A tryptophan in a loop is the most distinctive residue of this site on the YdhG-like domain-containing protein from Pseudomonadota. The site also takes in strands rich in glycine and alanine, along with many arginines and lysines. Every structure and effect here is a prediction, with no binding measurements behind it.

Target: MTTTDPRVDAYIANAAPFARPLLERLRRDVHAACSHIDESIRWGRPVFMHQGRLIAGMAAFKQHASFGYWRASEVTGAARNDGMGQFGRLRTLDDLPPAKDIAEQVRRAVTLVDSDAPRPARPRTPRPALEMPEVMRSALAAHPAAKATFDGFPPSQRRDYVEWIVEAKREDTRDRRLAQALEWLAEGKPRHWKHMPR

Starting 80-residue minibinder: MKSFKDMSDEELKELAEKLAEKVGNIASKSPEEQEKIYEEEPEPLKELREEGEDLVEYYEENGNEDLASIEFFTLMMLQQ

This is the structural model for those sequences.
Amino acid sequence: MTTTDPRVDAYIANAAPFARPLLERLRRDVHAACSHIDESIRWGRPVFMHQGRLIAGMAAFKQHASFGYWRASEVTGAARNDGMGQFGRLRTLDDLPPAKDIAEQVRRAVTLVDSDAPRPARPRTPRPALEMPEVMRSALAAHPAAKATFDGFPPSQRRDYVEWIVEAKREDTRDRRLAQALEWLAEGKPRHWKHMPR
Amino acid sequence: MKSFKDMSDEELKELAEKLAEKVGNIASKSPEEQEKIYEEEPEPLKELREEGEDLVEYYEENGNEDLASIEFFTLMMLQQ
Repeated sequence: MTTTDPRVDAYIANAAPFARPLLERLRRDVHAACSHIDESIRWGRPVFMHQGRLIAGMAAFKQHASFGYWRASEVTGAARNDGMGQFGRLRTLDDLPPAKDIAEQVRRAVTLVDSDAPRPARPRTPRPALEMPEVMRSALAAHPAAKATFDGFPPSQRRDYVEWIVEAKREDTRDRRLAQALEWLAEGKPRHWKHMPR
Repeated sequence: MKSFKDMSDEELKELAEKLAEKVGNIASKSPEEQEKIYEEEPEPLKELREEGEDLVEYYEENGNEDLASIEFFTLMMLQQ
């Protein structure tokens, strides 16, 4: 089963212009290799899934893009993963191998997932009701444009922001996320705007 | 606990290495052991995911794109 995810469409559309053709080629080549690939967003970046399991992921930054496999050494036969993704720093289409090499690697990654004991998607424990932290309430009160945007969102989009703030375990992470949330809210953006259709 | 912005490059490297070590420990377990960990979602796993994502975001915001890429693929070793 091959499906695309609008959040990945949005991620590619919002990527730097140099990276868009790279991500589009990688996305196309992954789906061409196996008809049973789903897409998702993890850690803010596109990932490719087979039967609920990660097989590969990609990211775009200001100066390069990256692509890599979940069990890269077993997929590629390389002695180690150097941490820069399968193909290193990608800047142009010439940095990518032929589509046939990607197809072989994707099929190996699928085989690794199929050889593991399959597990069905398991529902997570229902999330408890989230209460807005006082620091978030105070910050929104101090930023009327951001508050107006937040209050105008559907409940699910409001929860996305609250959850992001509440999930921070470190105070500096919470404060950084809150500052970012205020900026995005002032721009009218929901929490996951980088992965959403415009 | 120190803010990332107040950490030296060496302190951030040490944190990233500790995160990678924790990820590698989980990823090296048998499929059955990993399945149990993911089903139980113990607090250390939740903390690991959260701190890892925060570190990726920090590196990206500060122009450390190589480090952000390394952390993203490190986190990707976890089956979720």

The binder's fourth helix lays Phe72 against that tryptophan, Trp43, and Phe72, Phe73 and Met76 across the target's strands. Its acidic third helix faces the target's basic residues. Each candidate is compared with the baseline, meaning the best design so far.

## Candidate 1

The Q34R, M76I, M77Q variant's affinity is estimated to be higher than the starting design's. In helix 2, Arg34 gains a salt bridge to target Asp116, despite sitting near target Arg53 and Arg71. In helix 4, Ile76 stays on target Gly57 and trades Ala56 and Tyr69 for Trp70. Gln77 adds packing on target Trp70 and hydrogen bonds to the backbone of Tyr69 and Arg71, a job that suits an amide better than methionine. Any of the replacements could be responsible, and all carry forward.

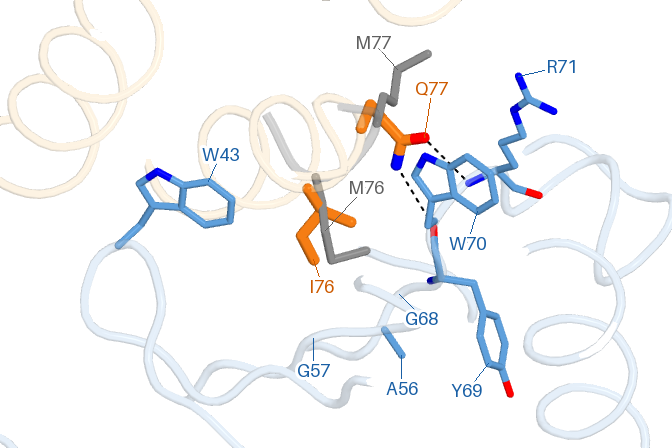
M76I and M77Q near target Gly57, Tyr69, Trp70 and Arg71, with old side chains gray, new ones orange and target residues blue. These views use one predicted model apiece and draw its polar contacts as dashes; the text counts only contacts that most of the models share.

## Candidate 2

Assessed with R34D, I70D and Q77W, the binder is predicted to underperform the baseline badly. No reliable pose emerges, so only the old contacts offer clues. Asp34 would face the like charge of target Asp116, Asp70 would put a carboxylate against target Met84, and Trp77 lacks the amide that bonded to the target backbone.

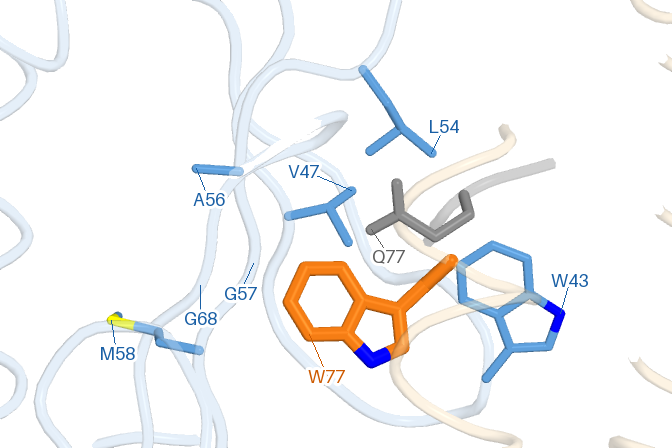
Q77W laid onto the earlier pose, with target Trp43, Val47, Leu54 and Ala56.

## Candidate 3

With R34K, E65F and Q80M, the design likely ranks far below the baseline in predicted binding. Its placement is uncertain. Lys34 keeps its charge and the binder's terminal Gln80 had no steady partner, so suspicion falls on helix 4's Glu65. It hydrogen-bonded to the backbone of target Lys62 and Gln63, which a phenyl ring cannot do.

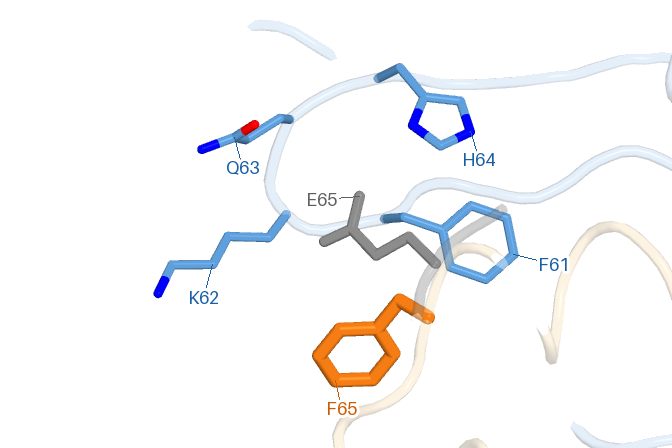
E65F beside target Phe61, Lys62, Gln63 and His64.

## Candidate 4

The R49K, S69E, I70L variant's estimated affinity is far lower than the baseline's, and it has no dependable pose. In helix 4, Ser69 hydrogen-bonded to target Ser66 and the Gly83 backbone, where glutamate may be too long. Leu70 could also alter the fit against target Met84, while helix 3's Arg49 only grazed target Trp43.

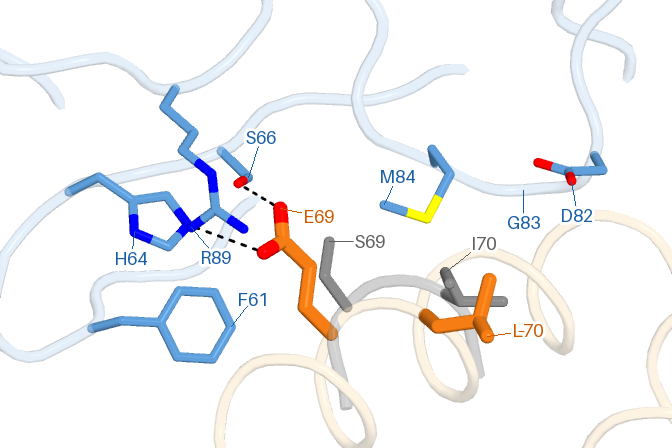
S69E and I70L near target Ser66, Gly83 and Met84.

## Candidate 5

Given L15R, R49L and A68G, the modelled binder does far worse than the baseline and finds no clear position. Gly68 removes the methyl group that rested on target Phe61 and may loosen helix 4. Leu15 in helix 1 had no steady target contact, but arginine there could disturb the binder's own fold.

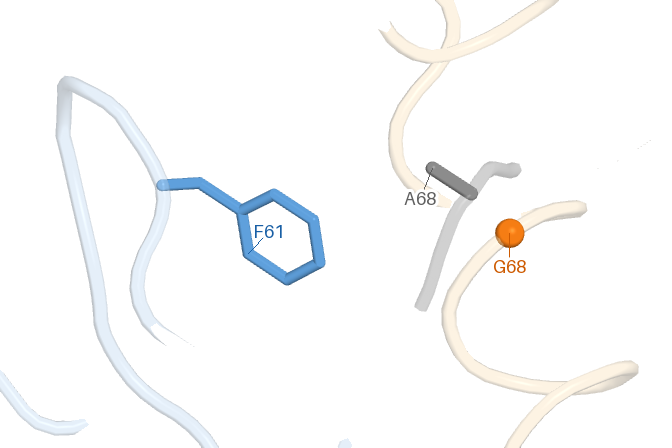
A68G laid onto the earlier pose beside target Phe61.

## Candidate 6

With E57K, E60D and Q77I, the binder is expected to rank below the baseline. Ile77 touches target Asn81 but gives up glutamine's hydrogen bonds, the pose shifts, and binder Arg34 leaves target Asp116 for Glu74. In helix 3, Asp60 keeps the salt bridge to target Arg45 but loses Phe61. Binder position 57 has no steady partner before or after.

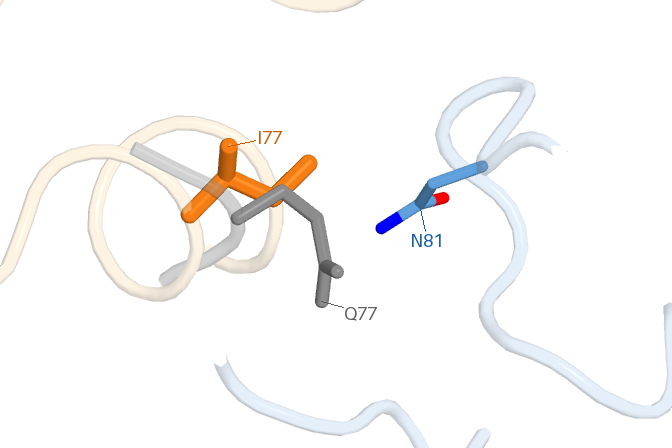
Q77I near target Asn81, with the old binder laid onto the new pose.

## Candidate 7

For S3L, A27K and E50Q, computed affinity is lower than the baseline's. Glu50 in helix 3 lay against target Glu167 and formed a salt bridge with Arg177, whereas neutral Gln50 holds no lasting contact. That loss is a plausible cause, since binder positions 3 and 27 had little or no contact to lose.

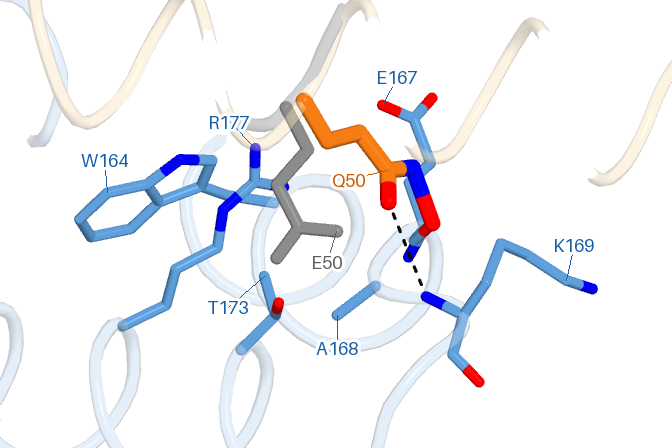
E50Q near target Glu167, Lys169 and Arg177.

## Candidate 8

Assessed with E57D, A68S and Q80F, the binder falls far short of the baseline in the prediction, with no trustworthy pose. Of the replaced residues, only Ala68 had a steady partner, target Phe61. A hydroxyl may suit that ring poorly, though the other replacements cannot be cleared.

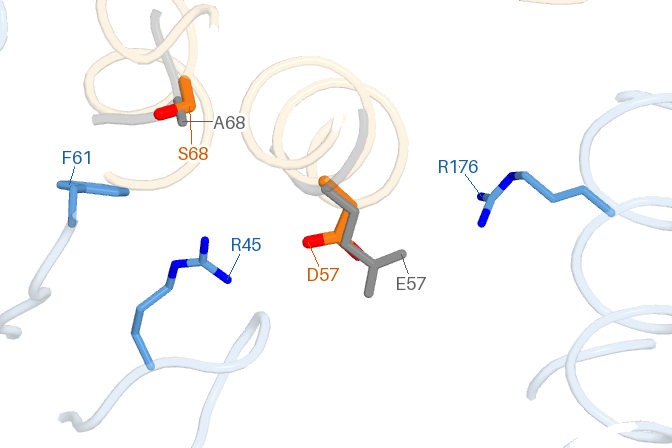
E57D and A68S laid onto the earlier pose, with target Arg45, Phe61 and Arg176.

## Candidate 9

With E47I, E65Y and F72L, predicted binding ranks far below the baseline's. The new contacts cannot be established. Binder Phe72 spanned target Trp43, Arg45, Val47 and Gly57 through Ala59, a surface leucine probably cannot fill. The binder also loses the Glu65 carboxylate, plus helix 3's Glu47 beside target Lys169.

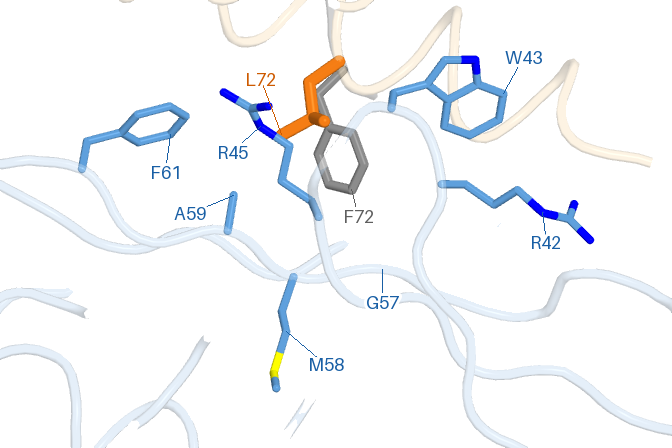
F72L laid onto the earlier pose among target Trp43, Arg45, Gly57 and Ala59.

## Candidate 10

The E65K, A68V, F72Q variant's affinity is estimated to be much lower than the baseline's. Its pose is unresolved, and each replacement could hurt helix 4. Lys65 reverses the charge beside target Lys62, Val68 adds bulk against target Phe61, and Gln72 puts a polar group where a ring packed.

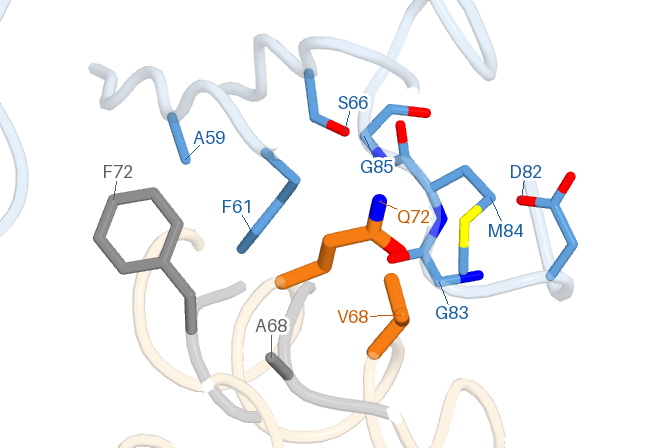
F72Q and A68V laid onto the earlier pose, with target Ala59, Phe61 and Met84.

## Candidate 11

Carrying E35P, F72V and F73I, the binder is predicted to trail the baseline by a wide margin, without settling into a clear pose. Binder Phe73 covered target Ser66 through Gly68, Met84 and Gly85. Glycines expose flat backbone, which likely suits rings better than branched side chains. Pro35 may also distort helix 2.

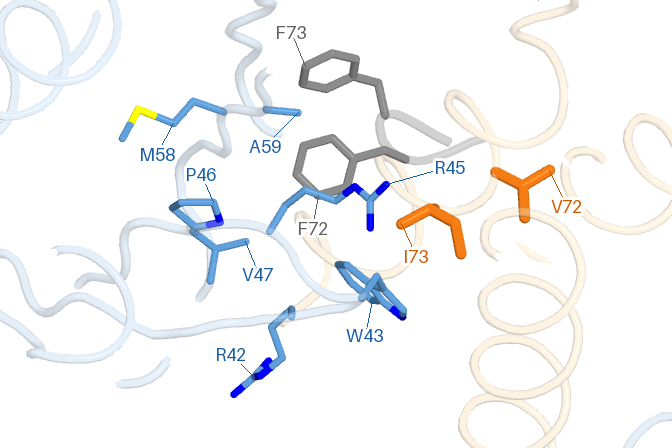
F73I and F72V laid onto the earlier pose near target Trp43, Arg45, Val47 and Met58.

## Candidate 12

With K22I, S28A and E57D, the design likely ranks far above the baseline in predicted binding. Asp57 in helix 3 forms a salt bridge with target Arg45 that the longer glutamate lacked. Binder Val56 now rests on that arginine too, and Ser69 gains a hydrogen bond to target His64, although binder Glu50 loses its salt bridge.

In helix 1, Ile22 has no steady target contact and Ala28 only brushes target Arg71, but either may help the fold. E57D also appeared in candidate 8, so it does not guarantee a gain. All three replacements carry forward.

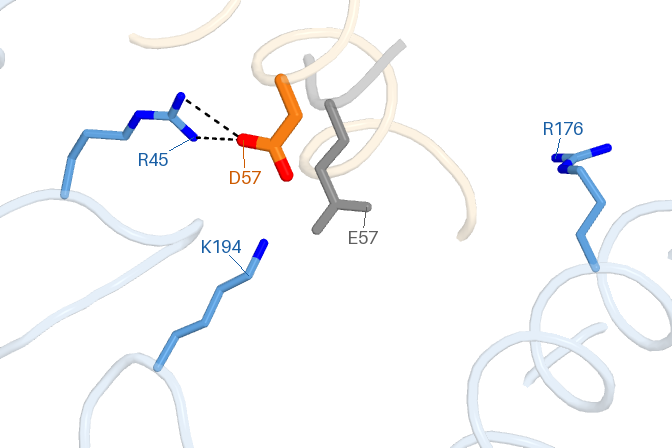
E57D with target Arg45, Arg176 and Lys194.

## Candidate 13

Estimated affinity for V56I, F73L and L75V is far lower than the new baseline's. Leu73 keeps only target Met84, losing the strand that phenylalanine covered, which seems the likeliest cause. Ile56 adds contact with target Trp43, and helix 4's Val75 still touches that ring.

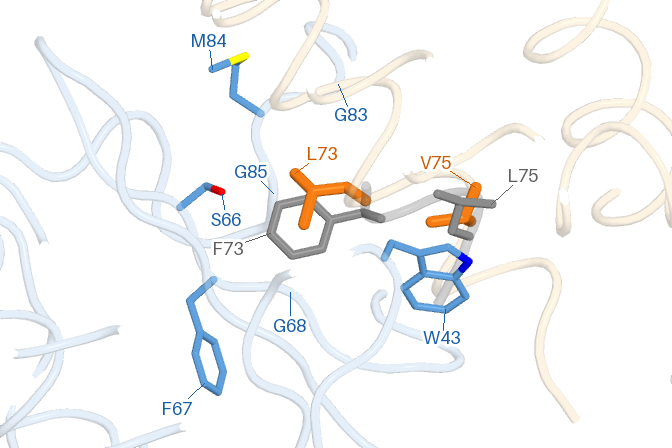
F73L and L75V near target Trp43, Phe67, Gly68 and Met84.

## Candidate 14

Assessed with F4D, D66N and L75V, the modelled binder greatly underperforms the baseline. In helix 4, Asn66 reduces the salt bridge with target Arg89 to a hydrogen bond, while Val75 stays on target Trp43. Phe4, in the binder's opening loop, only skimmed target Arg176. These contacts hardly explain so large a drop. Valine's poor helix propensity may matter both here and in candidate 13.

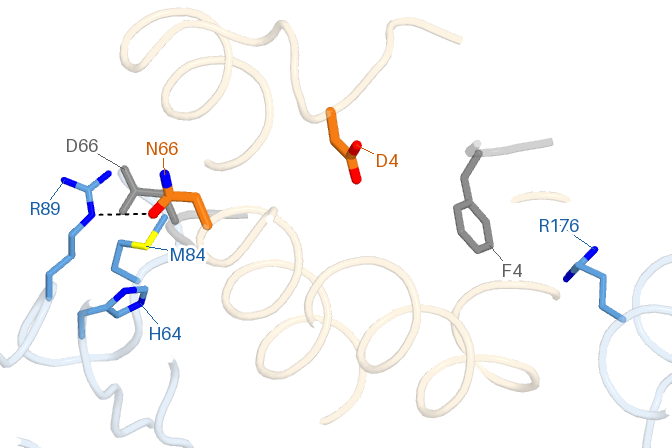
D66N and F4D with target Met84, Arg89 and Arg176.

## Candidate 15

With E51A, D66N and F72V, the binder is expected to rank far below the baseline, and it cannot be placed reliably. Ala51 removes helix 3's salt bridges from that position to target Arg170 and Arg176. Asn66 drops the charge facing target Arg89, and Val72 removes the ring beside target Trp43. All could contribute.

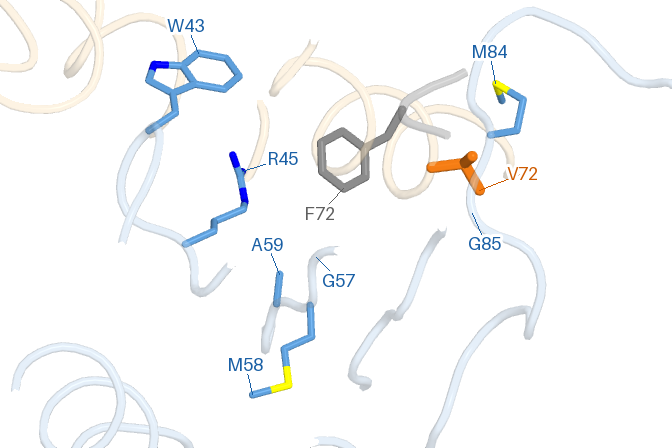
F72V near target Trp43, Arg45, Gly57 and Met58.

## What the target wants

The best design overall is candidate 12: MKSFKDMSDEELKELAEKLAEIVGNIAAKSPEEREKIYEEEPEPLKELREEGEDLVDYYEENGNEDLASIEFFTLIQLQQ

It carries K22I, S28A, Q34R, E57D, M76I and M77Q, and is predicted to bind far better than the start, with a confidently modelled interface.

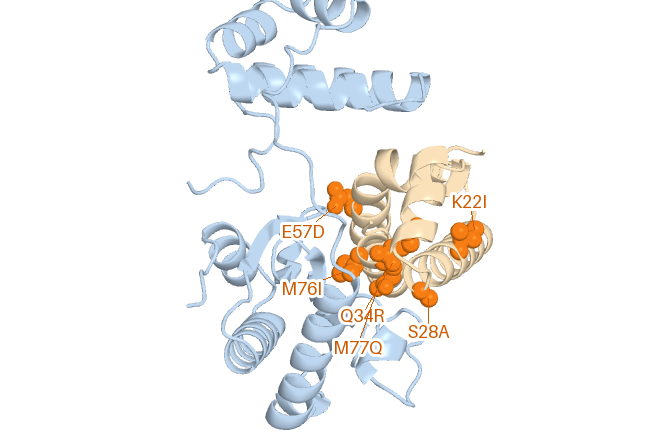
The final complex, with the target pale blue, the binder pale orange and side chains that differ from the start as orange spheres.

No replacement is tested alone, so these preferences are inferences. The predictions favor a fourth helix with aromatic Phe72 and Phe73 covering target Trp43 and the strands, supported by Leu75 and Ile76. They favor small Ala68 and Ser69, with Glu65 and Gln77 hydrogen-bonding to the target backbone.

Around that core they favor complementary charges: binder Asp57 and Glu60 for target Arg45, binder Glu51 for target Arg170 and Arg176, binder Asp66 for target Arg89, and binder Arg34 for target Asp116. They argue against shrinking either central phenylalanine, replacing Ala68, putting valine at 75, making position 77 hydrophobic or stripping acids from the interface.